The target was CRISPR-associated endoribonuclease Cas2 1 from Pyrobaculum aerophilum.

Target sequence: MIWLAVYDIEDDGERAKASAILQAWGFVRVQRSFYVGRMPRGKAADLLKILQRHVKSGHIALIPITDELLAKALELGRPPYAPLKPPKYAQIYVV

Starting nanobody (VHH), numbered sequentially along the chain: QWQLVESGGGLVQAGGSLRLSCTASGFTIGNYLTGWYRQTAGNEREWVAFITNNGLIIYADSVKGRFTISRDNAKNTVYLQMNSLKPEDTAVYYCATIEQSRGYQRRYWGQGTPVTVSS

The two are predicted to dock like this:
């Protein structure tokens, strides 16, 4: 299952933690606060619990999407980090 | 090419200690996030700890207070000091480094080092 991770976190330290946790859990950075990852729902729930311990303010969402729907995304401009596309299952590392 | 090699695994009795090493070649490990992961048979890899280029360190709850991640940039190596080992820490331990650049992200894995903790 593919997850879109988006957040709005004002505290610099908490924002750095959210970014690092998502990357360590196999997410690919597309924008500053926008990540894409592949994992079972149970692992996404575990990830959200860890994020909750380290981010006390702001908002974080994990949004499920299918490979097909993500591949049909409409875009303007280039993503500043990785392309917005379905993650390869071989690049996803679930904790 | 970018390579990571884990070492330091072995057999140890419960309550003992081991120090794992993750040595990079082809890149400077201190410029990237490096994490330790572990895997038991029939299960997915479990995150253990990471250290970022800026020195931010976070541990999984199951190892906090017993394991210490550190980095020696002169040796291009990230360490995992594992103290007060328990039988449930038995796993193959992997390190991974995340390369992130504009328009690009890759993960590099070592081949793993087995750790067995006997009761």
């Amino acid at each position: 299952m593919i997850w879109l991770a988006v957040y709005d976190i004002e505290d610099d330290g908490e924002r750095a933690k959210a970014s690092a946790i998502l990357q360590a859990w196999g997410f690919v950075r597309v924008q500053r606060s926008f990540y894409v990852g592949r994992m079972p729902r149970g692992k996404a729930a575990d990830l959200l619990k860890i994020l909750q311990r380290h981010v006390k303010s702001g908002h974080i969402a994990l949004i499920p999407i299918t490979d097909e729907l993500l591949a049909k995304a409409l875009e303007l401009g280039r993503p500043p980090y990785a392309p917005l596309k379905p993650p390869k299952y071989a690049q996803i590392y679930v904790v | 090419q970018w390579q990571l090699v884990e070492s330091g695994g072995g057999l140890v009795q419960a309550g003992g200690s081991l120090r794992l090493s993750c040595t990079a070649s082809g890149f400077t490990i201190g410029n990237y996030l490096t994490g330790w992961y572990r895997q038991t048979a029939g299960n997915e890899r479990e995150w253990v700890a990471f250290i970022t280029n800026n020195g931010l360190i976070i541990y999984a709850d199951s190892v906090k207070g017993r394991f210490t991640i550190s980095r020696d940039n002169a040796k291009n190596t990230v360490y995992l000091q594992m103290n007060s080992l328990k039988p449930e820490d038995t796993a193959v331990y992997y390190c991974a480094t995340i390369e992130q650049s504009r328009g690009y992200q890759r993960r590099y894995w070592g081949q793993g080092t087995p750790v067995t903790v006997s009761s």

The structures and binding effects described here, however plausible, were all computed rather than measured.

For I29L, in the binder's CDR1, the predicted verdict was weaker binding, so the starting design remained the running best. Neither isoleucine nor leucine made a lasting contact with the target here, and the interface offered no explanation for the loss.

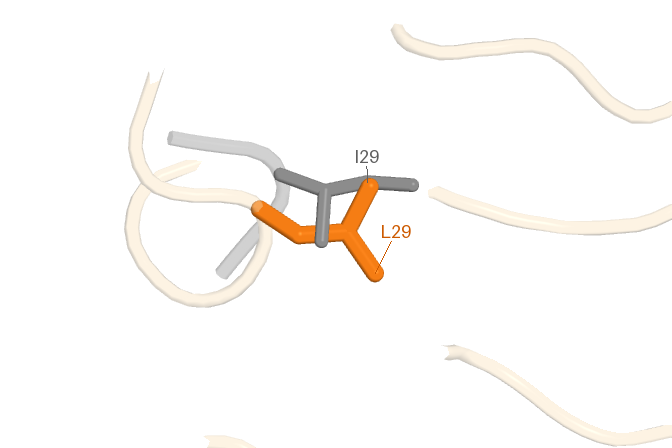
I29L, with no target residue near enough to draw; close-ups show old side chains in gray, new ones in orange and target residues in blue. The close-ups each come from a single predicted structure, whose polar contacts are dashed; a bond that most other predictions lack is treated as absent in the text.

In the Q100D design, the modelled hold on the target was weaker than in the running best. Gln100, in CDR3, had hydrogen-bonded to target Gln23 and rested against Arg29 and Tyr81. Aspartate traded these for a salt bridge to Arg29, while binder Gln105 picked up a bond to target Gln23. The charge pair apparently did not repay the packing of the longer, neutral side chain.

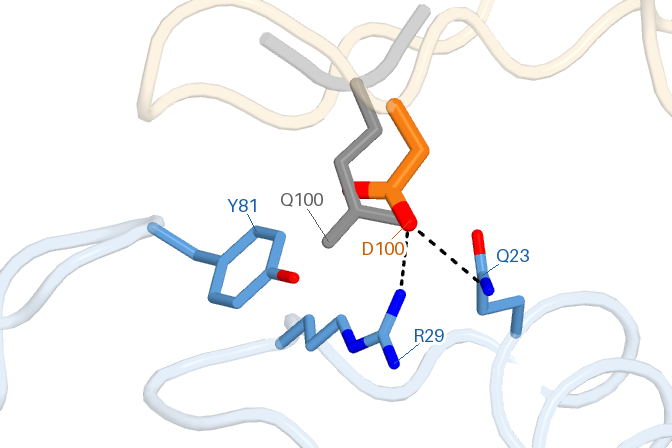
Q100D beside target Gln23, Arg29 and Tyr81.

Next came I58Q, in CDR2, and the result was a looser predicted binder than the running best. Ile58 had lain against target Lys17, Ile21 and His54, whereas glutamine only hydrogen-bonded to His54. Binder Arg107 also lost its bonds to the backbone of target Gly26 and Phe27. A polar amide was probably a poor partner for Ile21 and the aliphatic stem of Lys17.

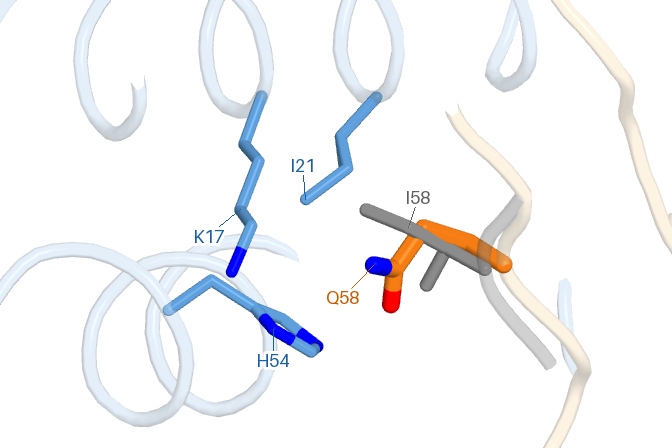
I58Q with target Lys17, Ile21 and His54.

The N53P/N54D/L56T design was computed to be a weaker binder than the running best. CDR2 positions 53 and 54 had no settled contact with the target before or after, and Thr56 leaned on target Lys17 as leucine had. Binder Leu33 gained packing against target Gln23, while binder Arg107 lost its bond to the target's Gly26 backbone. No single replacement could be blamed.

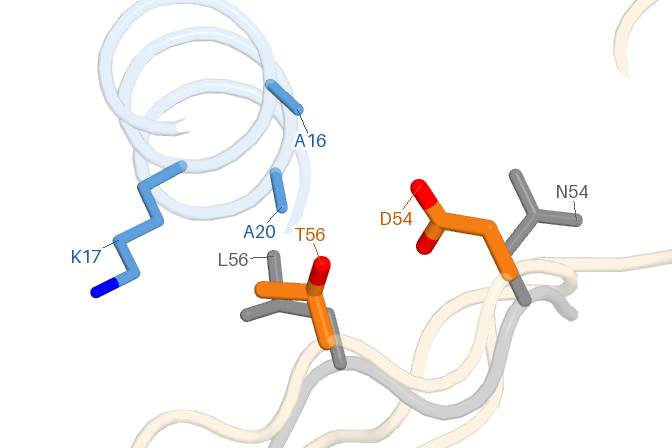
L56T and N54D, shown with target Ala16, Lys17 and Ala20.

With L56W/G103I/Q105I, predicted binding worsened sharply. In the running best, Leu56 touched target Lys17, Gly103 paired backbone to backbone with target Tyr81, and Gln105 lay on target Val28 while bonding to the main chain of Phe27 and Arg29. The new design could not be placed reliably on the target. Added bulk and the loss of the Gln105 amide were plausible causes, but could not be separated.

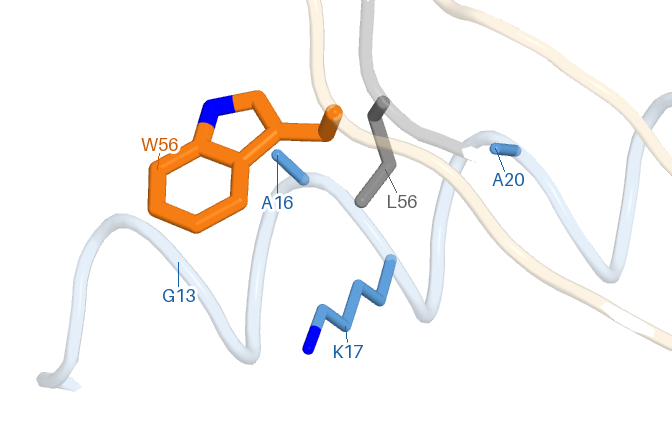
L56W with target Gly13, Ala16, Lys17 and Ala20.

In the N31T design, the computed association was weaker than in the running best. This CDR1 position did not consistently reach the target with either side chain. Binder Arg107 lost its hydrogen bond to the target's Gly26 backbone, but nothing in the contacts tied that change to the replacement.

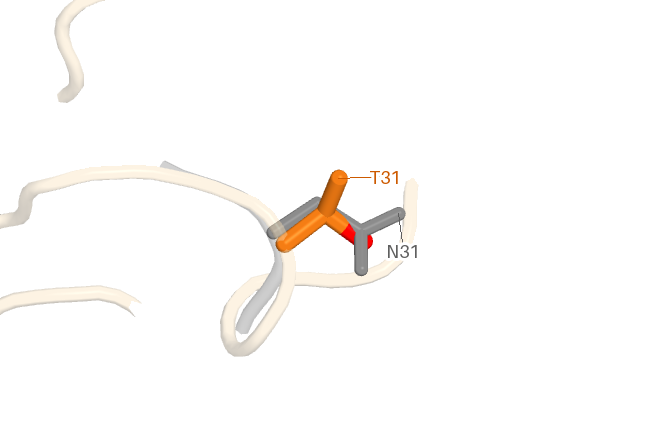
N31T, with no target residue close enough to be drawn.

When I98Y was evaluated, it gave a looser predicted binder than the running best. Both side chains at this CDR3 position sat against target Gln23, so the ring gained no new partner. Meanwhile binder Arg107 lost its packing on target Gly26 and its bonds to the Gly26 and Phe27 backbone, suggesting that the larger residue disturbed the seating of the loop.

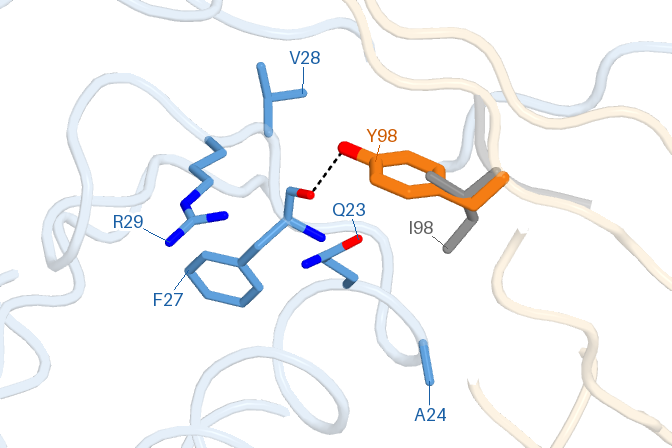
I98Y among target Gln23, Ala24, Phe27, Val28 and Arg29.

The L33F/I58V/Q105N design was expected to bind less strongly than the running best. Phe33, in CDR1, met target Gln23 where leucine had met Ala20, and Val58 kept target Ile21 and His54 but lost Lys17. Asn105 still bonded to the target's Phe27 backbone but gave up Val28 and Arg29, as might happen with an amide one methylene shorter. Other contacts came and went, including a new backbone pairing of binder Arg107 with target Gln91, leaving the cause unresolved.

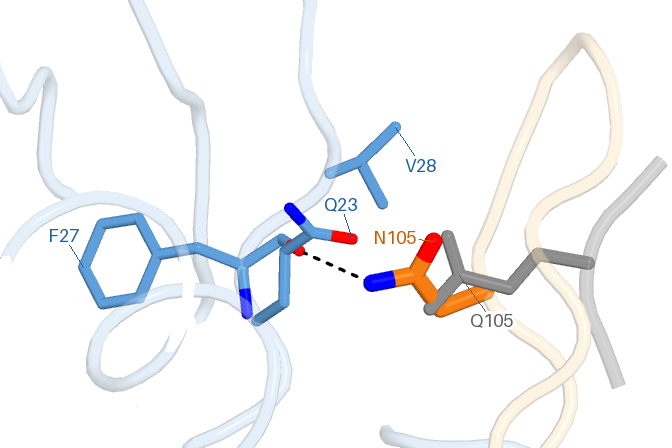
Q105N with target Gln23, Phe27 and Val28, the old binder superposed on the new pose.

The verdict on L56T alone was a fall in predicted binding. Threonine touched target Ala16 instead of Lys17. Binder Phe50 came away from target Ala20 and Ile21, and binder Trp47 from target Ile50, although framework Glu44 gained contact with target Tyr93. In this background, the smaller residue seemed to loosen the neighbouring hydrophobic packing.

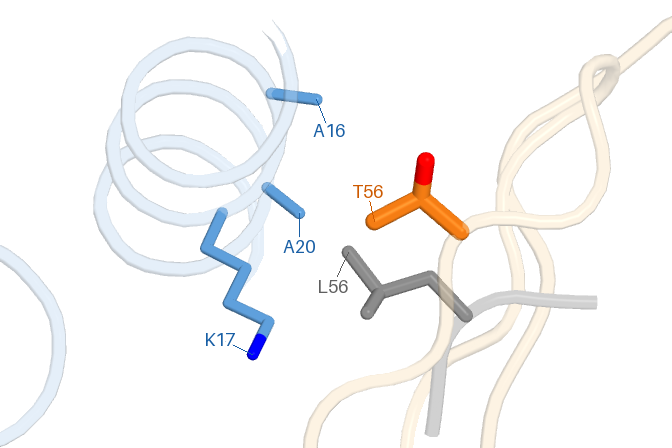
L56T beside target Ala16, Lys17 and Ala20.

In the I58D/G103W/Q105M design, modelled binding was weaker than in the running best. Asp58 hydrogen-bonded to target His54 but left Lys17 and Ile21, much as glutamine had. Trp103 lay against target Arg78, without glycine's backbone bond to Tyr81. Met105 covered target Phe27 and Val28 but had no amide to offer the main chain, and binder Arg107 let go of target Gly26 and Phe27. Exchanging these hydrogen bonds for packing may have contributed, as may the charge at position 58.

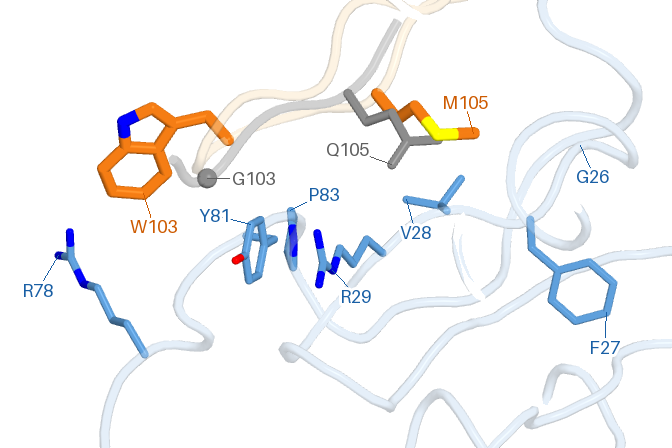
Q105M and G103W with target residues including Phe27, Val28, Arg29, Arg78 and Tyr81.

Next came L33N, which produced a tighter predicted binder and became the running best. Leu33 had rested on target Ala20, whereas asparagine hydrogen-bonded to Gln23 on the same helix. The pose shifted, bringing framework Glu44 against target Gln91 and Tyr93 and pairing the backbone of binder Arg45 with that of Gln91. Binder Trp47, Phe50 and Ile58 lost contact with target Ile50, Ile21 and Lys17, respectively. The gain probably reflected both the amide pairing and the framework's closer hold on the target's C-terminal tail.

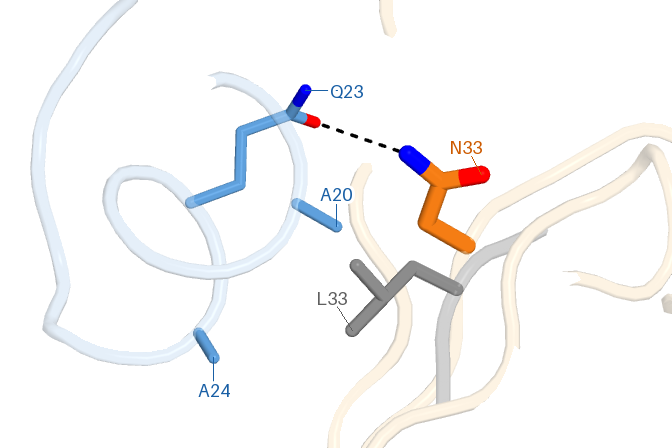
L33N with target Ala20, Gln23 and Ala24.

The F50A/Q100L/Q105Y design, built on L33N, was predicted to be a far weaker binder than the running best. Phe50, in CDR2, had covered target Ala20, Gln23 and Ala24, Gln100 had touched target Tyr81, and Gln105 had bonded to the target's Phe27 and Arg29 backbone. No dependable binding geometry emerged. Stripping an aromatic ring from the helix face and removing the Gln105 amide could each have been costly, but neither was tested alone.

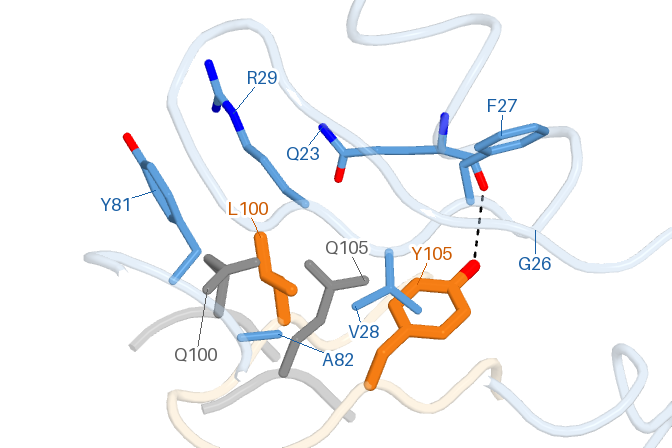
Q105Y and Q100L with target residues including Gln23, Phe27, Val28, Arg29 and Tyr81.

For N33L/I58V/S101R, computed binding worsened. Restoring Leu33 exchanged the hydrogen bond to target Gln23 for packing on Ala20. Val58 touched target Ile21 and His54 rather than Ala20 and Ile21, and Arg101 in CDR3 found no steady partner where serine had grazed target Pro80 and Tyr81. The pose moved, and binder Arg45 lost its backbone bonds to target Gln91 and Tyr93. This looked like a reversal of what L33N had brought.

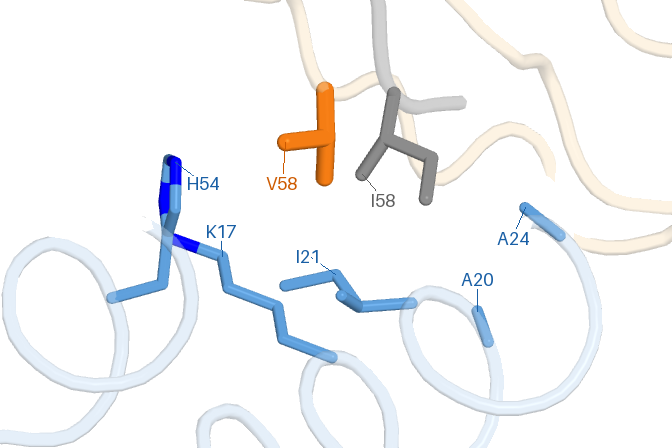
I58V among target Lys17, Ala20, Ile21, Ala24 and His54.

In the N33H/I58K/I98Y design, the predicted grip was much weaker than in the running best. Asn33 and Ile98 had both engaged target Gln23, and Ile58 had covered target Ala20 and Ile21. The new pose was too uncertain to read. Larger rings may have crowded Gln23, and lysine would have brought charge to a nonpolar patch near target Lys17, but both ideas remained conjecture.

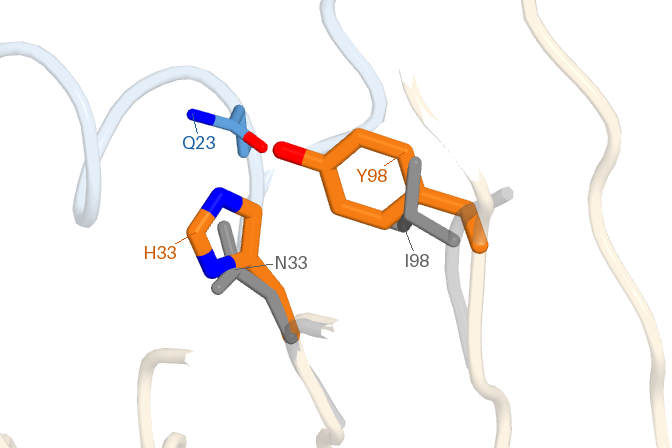
I98Y and N33H around target Gln23, with the variant superposed on the earlier design's pose.

Evaluating L56T/I58V/S101R gave a tighter predicted binder than the running best, and these replacements were carried forward with Asn33. Thr56 kept leucine's contacts with target Ala16 and Lys17, Val58 added target Lys17 to Ala20 and Ile21, and Arg101 only brushed target Tyr81. Binder Thr52 reached target Ala20, and binder Glu44 hydrogen-bonded to target Tyr89. Against that, binder Tyr104 lost a backbone bond to target Tyr81, and binder Arg102 approached the like charge of target Arg78.

Smaller β-branched residues may have let CDR2 settle against the helix. Each replacement had appeared in a losing design containing Leu33, so the benefit seemed to depend on the combination or on the pose adopted with Asn33.

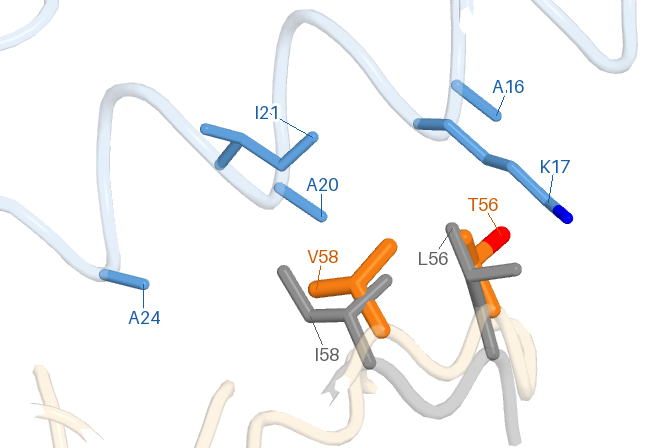
I58V and L56T with target Ala16, Lys17, Ala20, Ile21 and Ala24.

The T56A design was modelled as a weaker binder than this new running best. Threonine had fitted against target Ala16 and Lys17, whereas alanine scarcely reached Ala16. Binder Tyr104 regained its backbone bond to target Tyr81, but binder Arg45 lost its own to target Tyr93. A methyl group was probably too small to maintain the packing on this part of the helix.

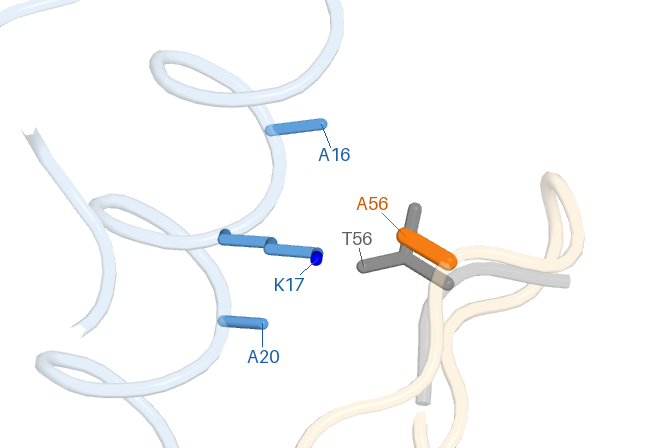
T56A beside target Ala16, Lys17 and Ala20.

With N33F/T56L/G103Y, predicted binding declined. Phe33 lay on target Ala20 and Gln23 without asparagine's hydrogen bond, and Leu56 retained target Ala16 and Lys17. Tyr103 packed against target Pro83 and Lys88, its backbone pairing with Lys88 instead of Tyr81. The binder shifted, and its Glu44 swapped the bond to target Tyr89 for a salt bridge to Lys43, while its Tyr37 lost a bond to the target's Ala24 backbone and contact with Ile92. The new contacts apparently did not make up for those displaced.

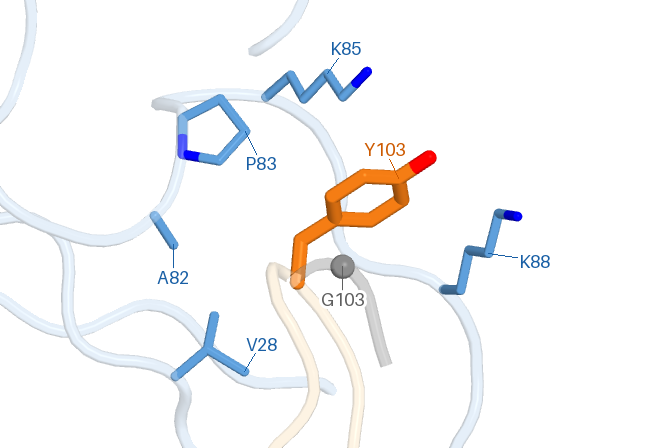
G103Y with target Val28, Ala82, Pro83, Lys85 and Lys88, the old binder superposed on the new pose.

The best design overall carried L33N/L56T/I58V/S101R. It was predicted to bind far better than the starting nanobody, with a confidently modelled interface.

Final sequence: QWQLVESGGGLVQAGGSLRLSCTASGFTIGNYNTGWYRQTAGNEREWVAFITNNGTIVYADSVKGRFTISRDNAKNTVYLQMNSLKPEDTAVYYCATIEQRRGYQRRYWGQGTPVTVSS

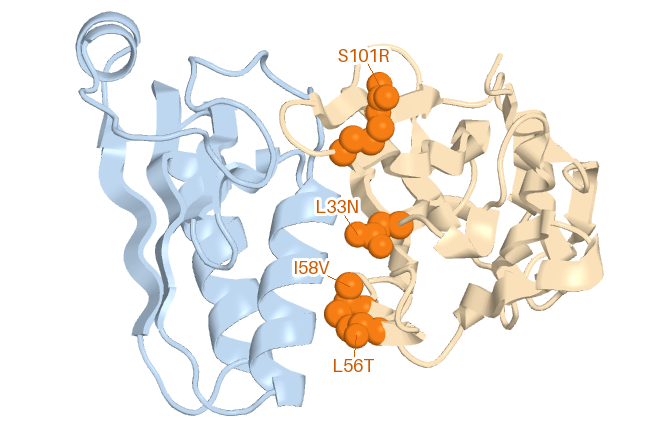
The whole final complex, with the target in pale blue, the binder in pale orange and side chains that differ from the start as orange spheres.

The predictions favored a binder that covered the target helix from Ala16 to Trp25 while holding the C-terminal tail. At binder position 33 they preferred a small amide able to bond to target Gln23, and Asn33 was the only replacement shown to help by itself. Alongside it, they favored compact, β-branched Thr56 and nonpolar Val58, with aromatic Tyr37, Trp47 and Phe50 retained over the helix. Framework residues 44 to 47 engaged the target from Tyr89 to Val95, partly through backbone pairing, and binder Asp61 formed a salt bridge with target Arg53, though these positions were never varied. In CDR3, the preferred set was aliphatic Ile98 on target Gln23, neutral Gln100 and small Gly103 at target Tyr81, and the long amide of Gln105 reaching the target's Arg29 backbone. Binder Arg101 had no demonstrated benefit of its own.

The single replacements argued against glutamine at binder position 58, alanine at 56, tyrosine at 98 and aspartate at 100, and against Thr56 alone in the starting design. Even conservative changes at 29 and 31, which made no steady contact, lowered predicted binding. Charge at 58, rings at 33, bulk at 103 and the loss of Phe50 or Gln105 appeared only in losing combinations, so the predictions discouraged them with less certainty.